The starting design is a nanobody that sits against the ribosome maturation factor RimM from Thermoflavifilum, touching it with all three CDR loops.

Target sequence: MARLVTGYAENYYPVGKIVGVRGIRGEMVVQHTMGEDPVLDQWEVVFIELRKHSFIPYFIQSAQLPNTHELWLQLQEIQTREQALPLIHKQLYLPEEEFRARAPHSPFQLLGYEIHIQDKSSPGCLGLVEEIIEAPTQLILKTFYQQKEILIPLNEQTWVATDSRKRQLHLRLPEGLLDVYL

Starting nanobody: QVQLVESGGGLVQAGGSLRLACIASGRSGIIFAVAWFRQAPGKEREFVAAIDFFIDGTYYGESVKGRFTISRDNAKNTVYLQMNRLKPEDTAVYFCAASTSLFANVRKPKGYDFWGQGTQVTVSS

This is the structural model for those sequences.
């Protein structure tokens, strides 16, 4: 099964990736990252990153969840299949406050959190959550420490606590994991 | 093993408020979520509210949304259910439950490993 890999964008949080077009009116199929029970009521705007750091607002005509992993979007600016096809593979985003309101159960809310290790040898902040990779029984957090990419498992054995006020994850890592990267 | 004890139930007039507490004791593993369920006589067990400690997410059943608030006191290992604007149809035995599974569905009873014995809430007109 393919894993969804999403990065952290400043001021914008990932909603999903456009993966297809439905029908002749350009309704788009989105593989979404909003988690369980996303809030679709009165949803008027979504942002598409057309170029790096260029987040363009699009107005939503309709949105529906045919299943737990797909979001079907009809955008007002996109009314034909020909208009929708160039948008395939583009990422959708929401600003932080709207993402928190509409995707309250998404694990991607953890993007940008500080990673704190409760190991005696490394008690401070390791880095920020730069990317989250979904796996069948865990999340993989990507961060940078001493200019090296570190992949950290987040599961039932490594999670200690989440402090959402301070935007901190407190983890317990397997002994020696950091030594492998250094 | 985790032991869960509910408190705060009782008799209240319609329109009134109660605060339930779920106190966890014991040391067997990390708790990822706590929920409240309720069961009225002759009815199936109904999801009321849950708090997910992993992302600090709160979840509410449709019939209580806007009236009930779930919260946690980290210092006391206690989860609260504040119940406002109570109605006679809120009358039930309220159970707290705890999950040790990181990605379990918080709205379903099968996602929970430990259950309290329940506390009666009765709302009179």
């Amino acid at each position: 099964m393919a894993r969804l890999v999403t990065g952290y964008a400043e001021n914008y949080y990932p909603v999903g990736k456009i993966v297809g077009v439905r029908g002749i009116r350009g309704e788009m199929v989105v593989q979404h990252t909003m988690g369980e029970d996303p809030v679709l009521d009165q949803w008027e705007v979504v942002f598409i990153e057309l170029r790096k750091h260029s987040f363009i607002p699009y107005f939503i005509q309709s949105a529906q969840l045919p299943n737990t992993h797909e979001l079907w979007l009809q955008l007002q600016e996109i009314q034909t299949r020909e208009q929708a096809l160039p948008l395939i593979h583009k990422q959708l985003y929401l600003p932080e406050e709207e993402f928190r309101a509409r995707a309250p159960h998404s694990p991607f809310q953890l993007l940008g959190y500080e990673i704190h290790i409760q190991d005696k040898s490394s008690p401070g902040c390791l880095g920020l959550v730069e990317e989250i990779i979904e796996a069948p029984t865990q999340l993989i957090l990507k961060t940078f420490y001493q200019q090296k990419e570190i992949l950290i498992p987040l599961n039932e054995q490594t999670w200690v606590a989440t402090d959402s006020r301070k935007r901190q994850l407190h983890l317990r890592l397997p002994e020696g994991l950091l030594d492998v990267y250094l | 093993q985790v032991q869960l004890v509910e408190s705060g139930g009782g008799l209240v007039q319609a329109g009134g408020s109660l605060r339930l507490a779920c106190i966890a004791s014991g040391r067997s593993g990390i708790i990822f979520a706590v929920a409240w369920f309720r069961q009225a006589p002759g009815k199936e067990r109904e999801f009321v509210a849950a708090i997910d400690f992993f992302i600090d997410g709160t979840y509410y059943g449709e019939s209580v949304k806007g009236r009930f608030t779930i919260s946690r006191d980290n210092a006391k290992n206690t989860v609260y259910l504040q119940m406002n604007r109570l109605k006679p149809e809120d009358t039930a035995v309220y159970f707290c439950a705890a999950s040790t599974s990181l990605f379990a569905n918080v709205r379903k009873p099968k996602g929970y490993d430990f259950w309290g014995q329940g506390t009666q809430v009765t709302v009179s007109s």

The structures and outcomes here are computed predictions, and real binding may differ. Numbering runs sequentially along each chain, not by an antibody scheme.

The binder's I30 and F32 in CDR1 join F53 and F54 in CDR2 around target W159. Further along CDR2, I55 lies against target H105 and L110, and D56 hydrogen-bonds to target S164. In CDR3, L102 meets target N155 and E156, F103 covers target T137 to L139, and R107 forms a salt bridge with target D37.

## F53L

Can leucine stand in for a CDR2 ring? The F53L variant underperforms the starting design in silico. Binder F53 rests on target W159, whereas leucine only grazes target W159 and T162. A flat ring probably fits the tryptophan better than a branched side chain does.

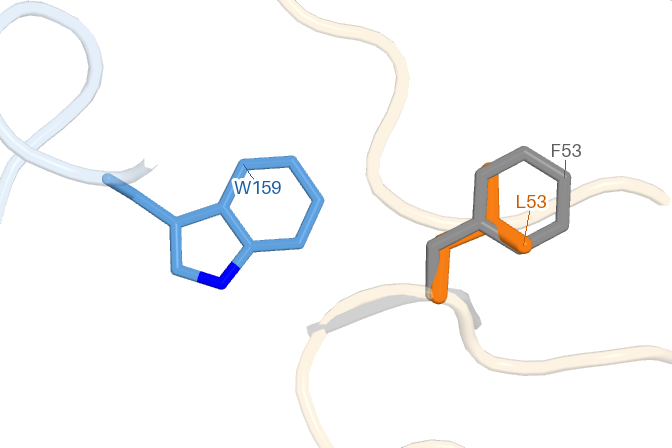
F53L beside target W159, with the old side chain gray, the new one orange and the target residue blue. Each close-up shows one of several predicted models, with close polar atoms joined by dashes; the discussion ignores those that don't recur across predictions.

## Y59D/S101V/F103Q

What follows when two aromatics turn polar in Y59D/S101V/F103Q? By the model, this variant is far less likely to bind. Binder D59 adds a hydrogen bond to target H105, but Q103 keeps only target L139 of the ring's former partners, and V101 finds no lasting contact. The pose shifts, and backbone hydrogen bonds to target H105 and E156 disappear. No single replacement can be blamed.

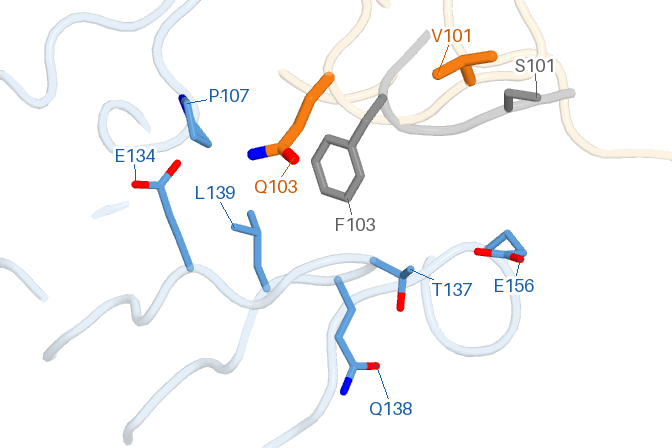
F103Q and S101V with target T137, Q138, L139 and E156.

## F54L

How does leucine fare in place of the neighbouring CDR2 phenylalanine? F54L outperforms the starting design in silico and becomes the parent sequence. Leucine gives up target L139 and L154 but keeps target L110, W159 and the backbone hydrogen bond to T162, while binder I55 now reaches target Q109. The smaller hydrophobic side chain may let the loop settle more comfortably.

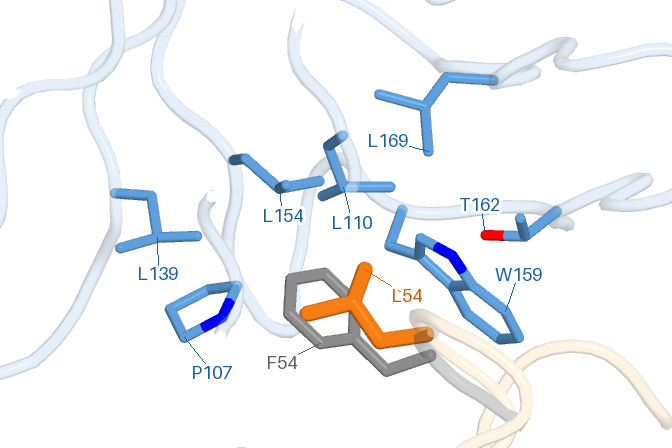
F54L among target L110, L139, L154, W159 and T162.

## G29S/G57R/A104V

Does enlarging three small residues through G29S/G57R/A104V matter? The variant is about level by the score, so the parent sequence stays. Where glycine hardly reached the target, binder R57 lies on target P104 and hydrogen-bonds to Q109 and the R100 backbone. Binder S29 makes no stable contact, and V104 only glancing ones. The shifted pose costs contacts from binder I55 and T58 and brings like charges together, including binder R57 and target R100, so gains and losses may cancel.

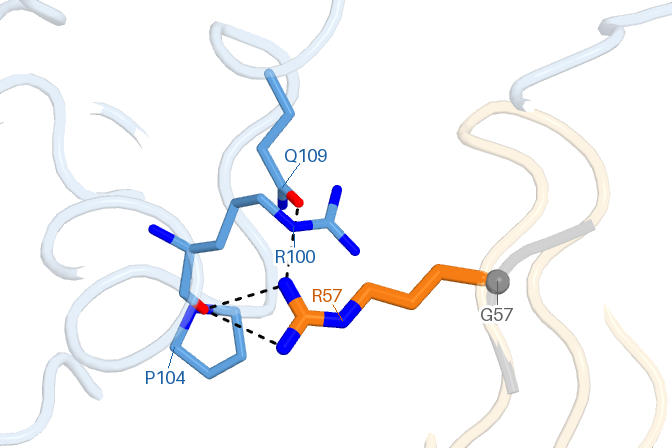
G57R near target R100, P104 and Q109, with the old binder laid onto the new pose.

## G29T/F53I/Y59K

What about G29T/F53I/Y59K, spanning CDR1 and CDR2? It is far inferior to the parent sequence by the score. The model cannot place this variant reliably, so its contacts are unknown. Losing the rings that binder F53 set against target W159, and Y59 against target E36 and H105, is a plausible cause.

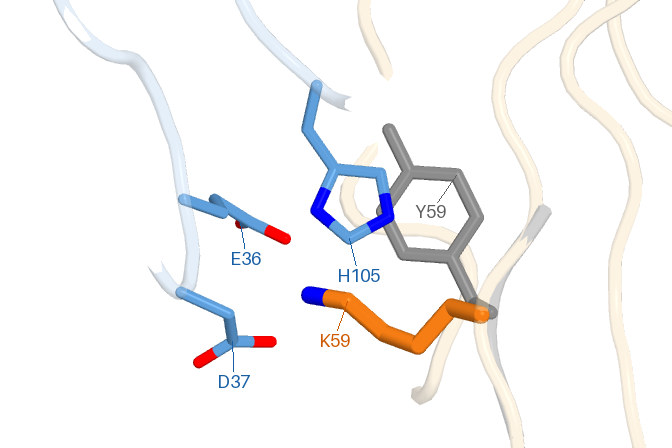
Y59K near target E36, D37 and H105, with the variant laid onto the earlier design's pose.

## F32L/F103L/R107P

Where do two leucines and a proline lead? F32L/F103L/R107P underperforms by a wide margin in silico. Binder L32 still meets target E156 and W159, but L103 lets go of target T137 and Q138, and proline cannot keep the salt bridge to target D37. The visible losses centre on CDR3, whose backbone the proline may also constrain.

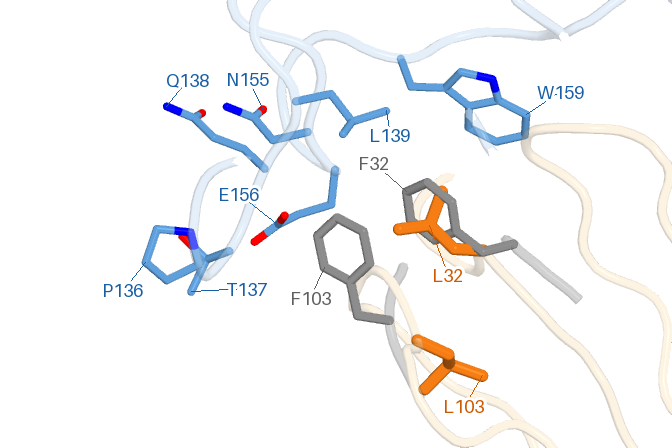
F32L and F103L with target T137, Q138, E156 and W159.

## I55L/G57R/F103R

What if G57R returns in different company, as I55L/G57R/F103R? The model rates this variant more likely to bind, and all three replacements enter the parent sequence. Binder R57 again hydrogen-bonds to target Q109 and the R100 backbone, while binder L55 keeps target H105 and L110 but leaves Q109. In a shifted pose, binder R103 exchanges the ring's packing for a salt bridge to target E134 and a hydrogen bond to the target A135 backbone. Arginine's reach and charge plausibly suit both sites, though the credit cannot be divided.

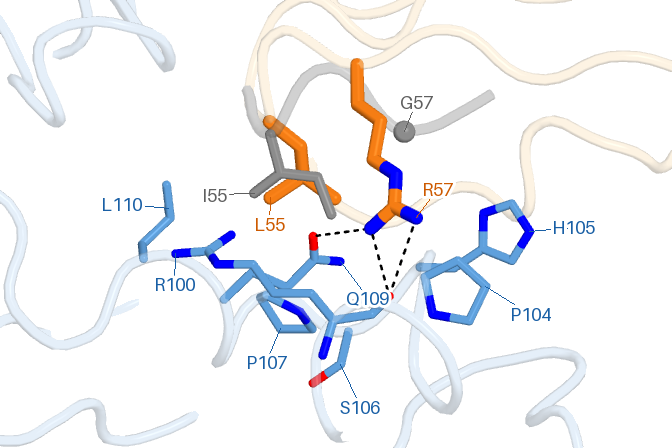
I55L and G57R with target R100, P104, H105, Q109 and L110.

## R57E/Y59E/R103K

Would an acid facing target R100 help, as part of R57E/Y59E/R103K? By the score, the variant is far inferior. Binder E57 does form that salt bridge, but drops the arginine's hydrogen bonds and its contact with target P104. Binder E59 also leaves that proline, bonding to target H105, and binder K103 loses the salt bridge to target E134. One new charge pair apparently cannot cover these losses.

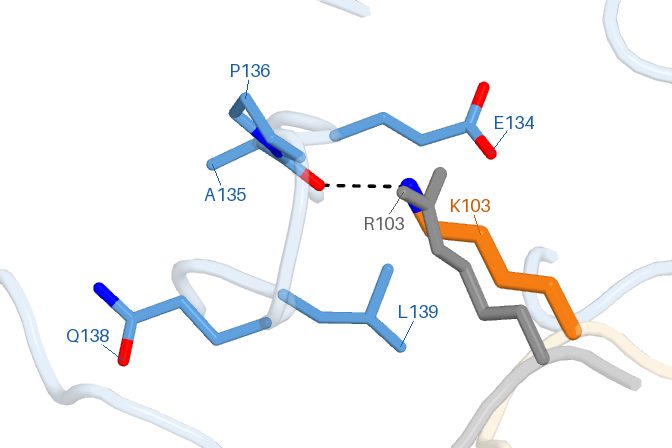
R103K beside target E134, A135 and L139.

## G29S/A104V/R107Y

How do two earlier replacements behave alongside a new tyrosine? G29S/A104V/R107Y is superior by the score and is carried forward whole. Binder Y107 leans on target H105, as the arginine does in the parent sequence, while V104 just brushes that histidine and S29 remains unengaged. The gains appear elsewhere: binder V106 makes a backbone hydrogen bond to target H105, R103 meets target P107, and L55 reaches target Q109. This suggests an indirect effect on how the loops sit.

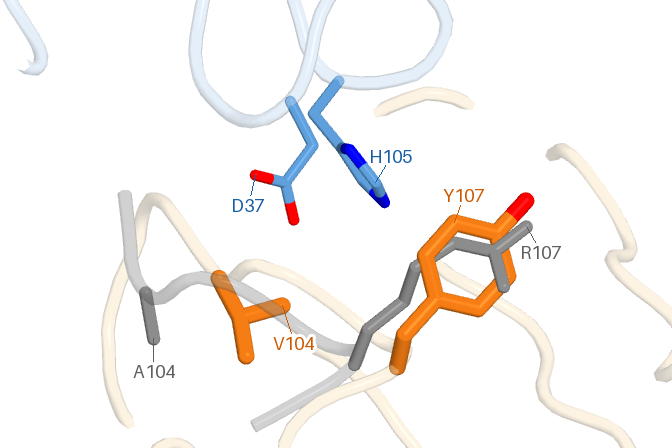
R107Y and A104V near target D37 and H105.

## F53Y/R103H/N105Y

Do the polar rings of F53Y/R103H/N105Y suit this surface? The variant is less likely to bind than the parent sequence, by the model. Binder Y53 stays on target W159, but H103 lacks the salt bridge to target E134, and Y105 gives up asparagine's hydrogen bonds to target E36 and D37. These acidic sites probably prefer their previous partners.

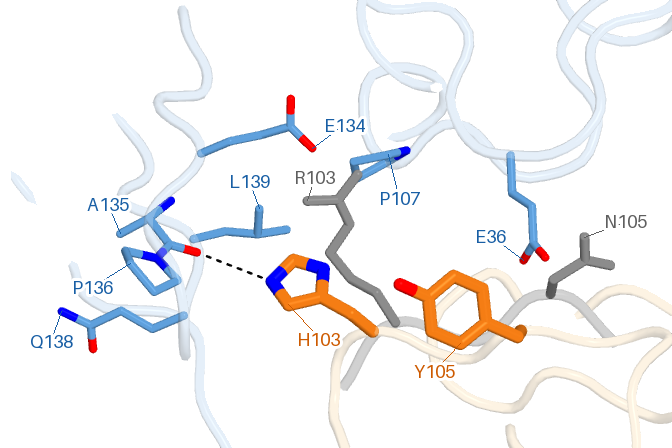
R103H and N105Y with target E36, E134 and A135.

## I30P/L102E/Y107F

What does I30P/L102E/Y107F do? It greatly underperforms in silico, with no dependable placement from which to read contacts. In the parent sequence, binder I30 touches target E156 and W159, and binder L102 rests on target Q138 and L139. Proline might distort CDR1 and glutamate might resist burial, but neither effect is separable from removing the tyrosine hydroxyl.

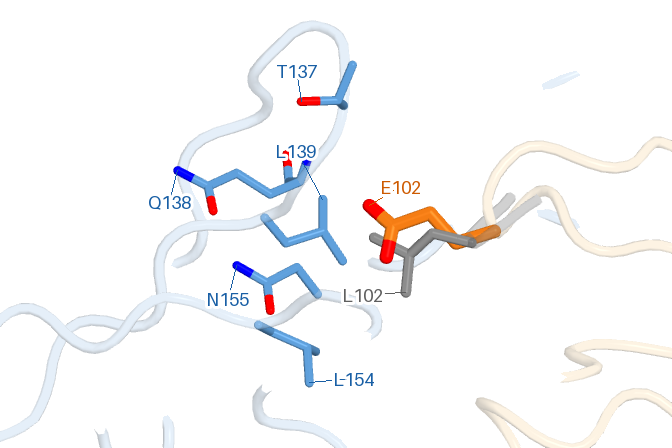
L102E near target Q138, L139 and L154, with the variant laid onto the earlier design's pose.

## L54F/R57G/Y107R

What happens when L54F/R57G/Y107R restores three starting residues? Binding becomes far less likely, by the model. Binder F54 adds contact with target L139, but G57 abandons target R100, P104 and Q109, and binder R107 finds no regular partner. The result fits the earlier preference for leucine at position 54 and suggests that the other two positions may contribute.

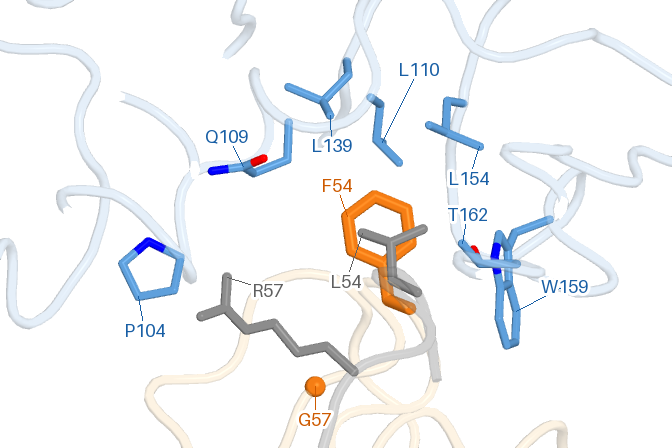
L54F and R57G with target P104, Q109, L110, L139 and W159.

## F53L in a new setting

Does F53L behave differently now that its surroundings have changed? It is again inferior by the score. This time leucine stays against target W159, while binder N105 loses its hydrogen bond to target E36 and touches target H105. The contacts do not clearly explain the result, but two isolated comparisons now favor phenylalanine.

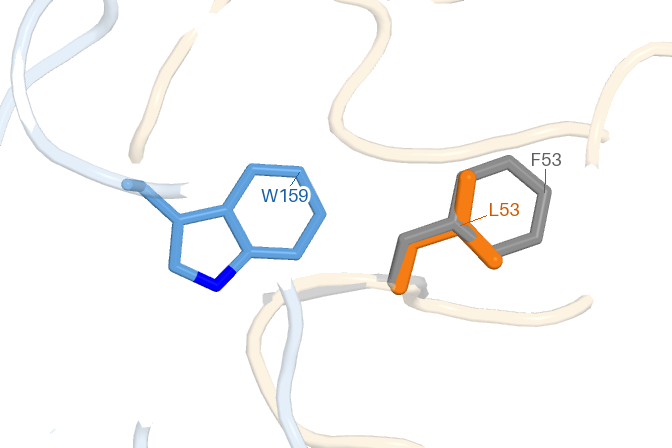
F53L next to target W159.

## F32S/D56N/L102F

How does F32S/D56N/L102F, with one replacement per loop, compare? It heavily underperforms the parent sequence in silico. Binder S32 scarcely reaches target W159, and binder I30 loses that tryptophan too. Although N56 removes a negative charge near target D163, it forfeits the hydrogen bonds to target S164. Binder F102 moves over to target L154, N155, E156 and W159, apparently without compensating.

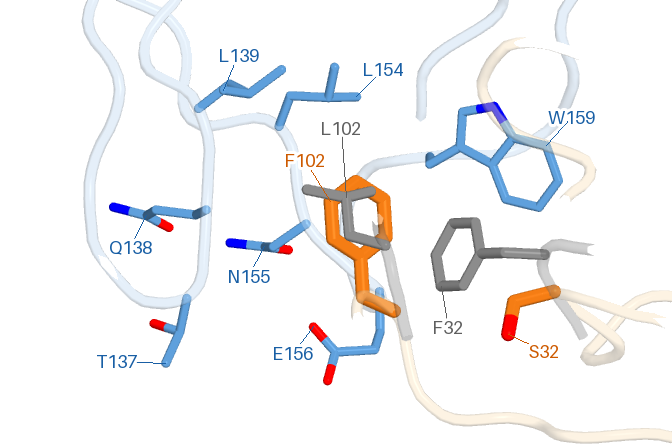
L102F and F32S with target L139, L154, E156 and W159.

## F53W/R57K/V104R

Can F53W/R57K/V104R make use of a larger ring and an extra positive charge? The score marks it as far inferior. Binder W53 gains no partner beyond target W159, and R104 merely skims target E36. Binder K57 keeps the hydrogen bond to target Q109 but loses target R100 and P104, suggesting that arginine's broad, flat head offers more than charge alone.

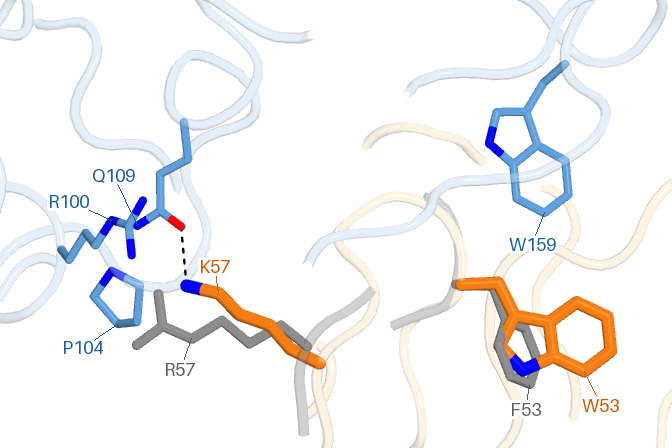
R57K and F53W with target R100, P104, Q109 and W159.

## What RimM asks of a binder

The best design carries G29S/F54L/I55L/G57R/F103R/A104V/R107Y and far outperforms the start in silico, with a confidently predicted interface.

Final nanobody: QVQLVESGGGLVQAGGSLRLACIASGRSSIIFAVAWFRQAPGKEREFVAAIDFLLDRTYYGESVKGRFTISRDNAKNTVYLQMNRLKPEDTAVYFCAASTSLRVNVYKPKGYDFWGQGTQVTVSS

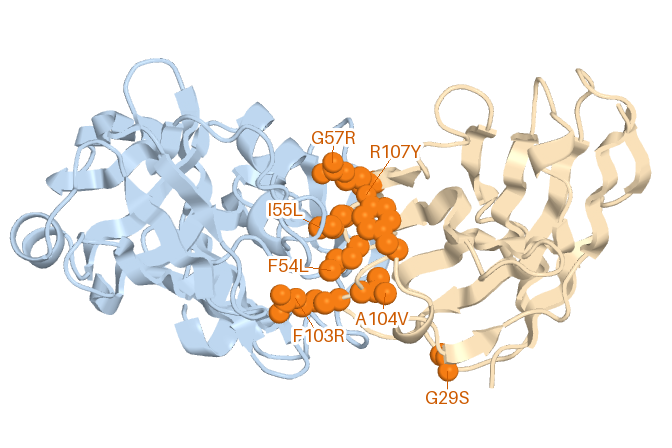
The final complex, with the target pale blue, the binder pale orange and side chains that differ from the start as orange spheres.

The predictions favor a hydrophobic cluster around target W159 and L110, built from binder I30, F32, F53, L54 and L55. The firmest preferences, isolated by single replacements, are phenylalanine over leucine at 53 and leucine over phenylalanine at 54.

Around that cluster, the evidence comes from combined replacements. It favors binder D56 for hydrogen bonds to target S164, arginine at 57 for target Q109 and the R100 backbone, and arginine at 103 for target E134. Leucine at binder position 102 suits target Q138 and L139, and tyrosines at 59 and 107 suit target P104 and H105. Binder N105 and K108 supply polar partners for the target's acidic E36 and D37.

The predictions discourage variants that strip rings from binder positions 32, 53 or 59, put an acid at 57, 59 or 102, or treat lysine as equivalent to arginine at 57 and 103.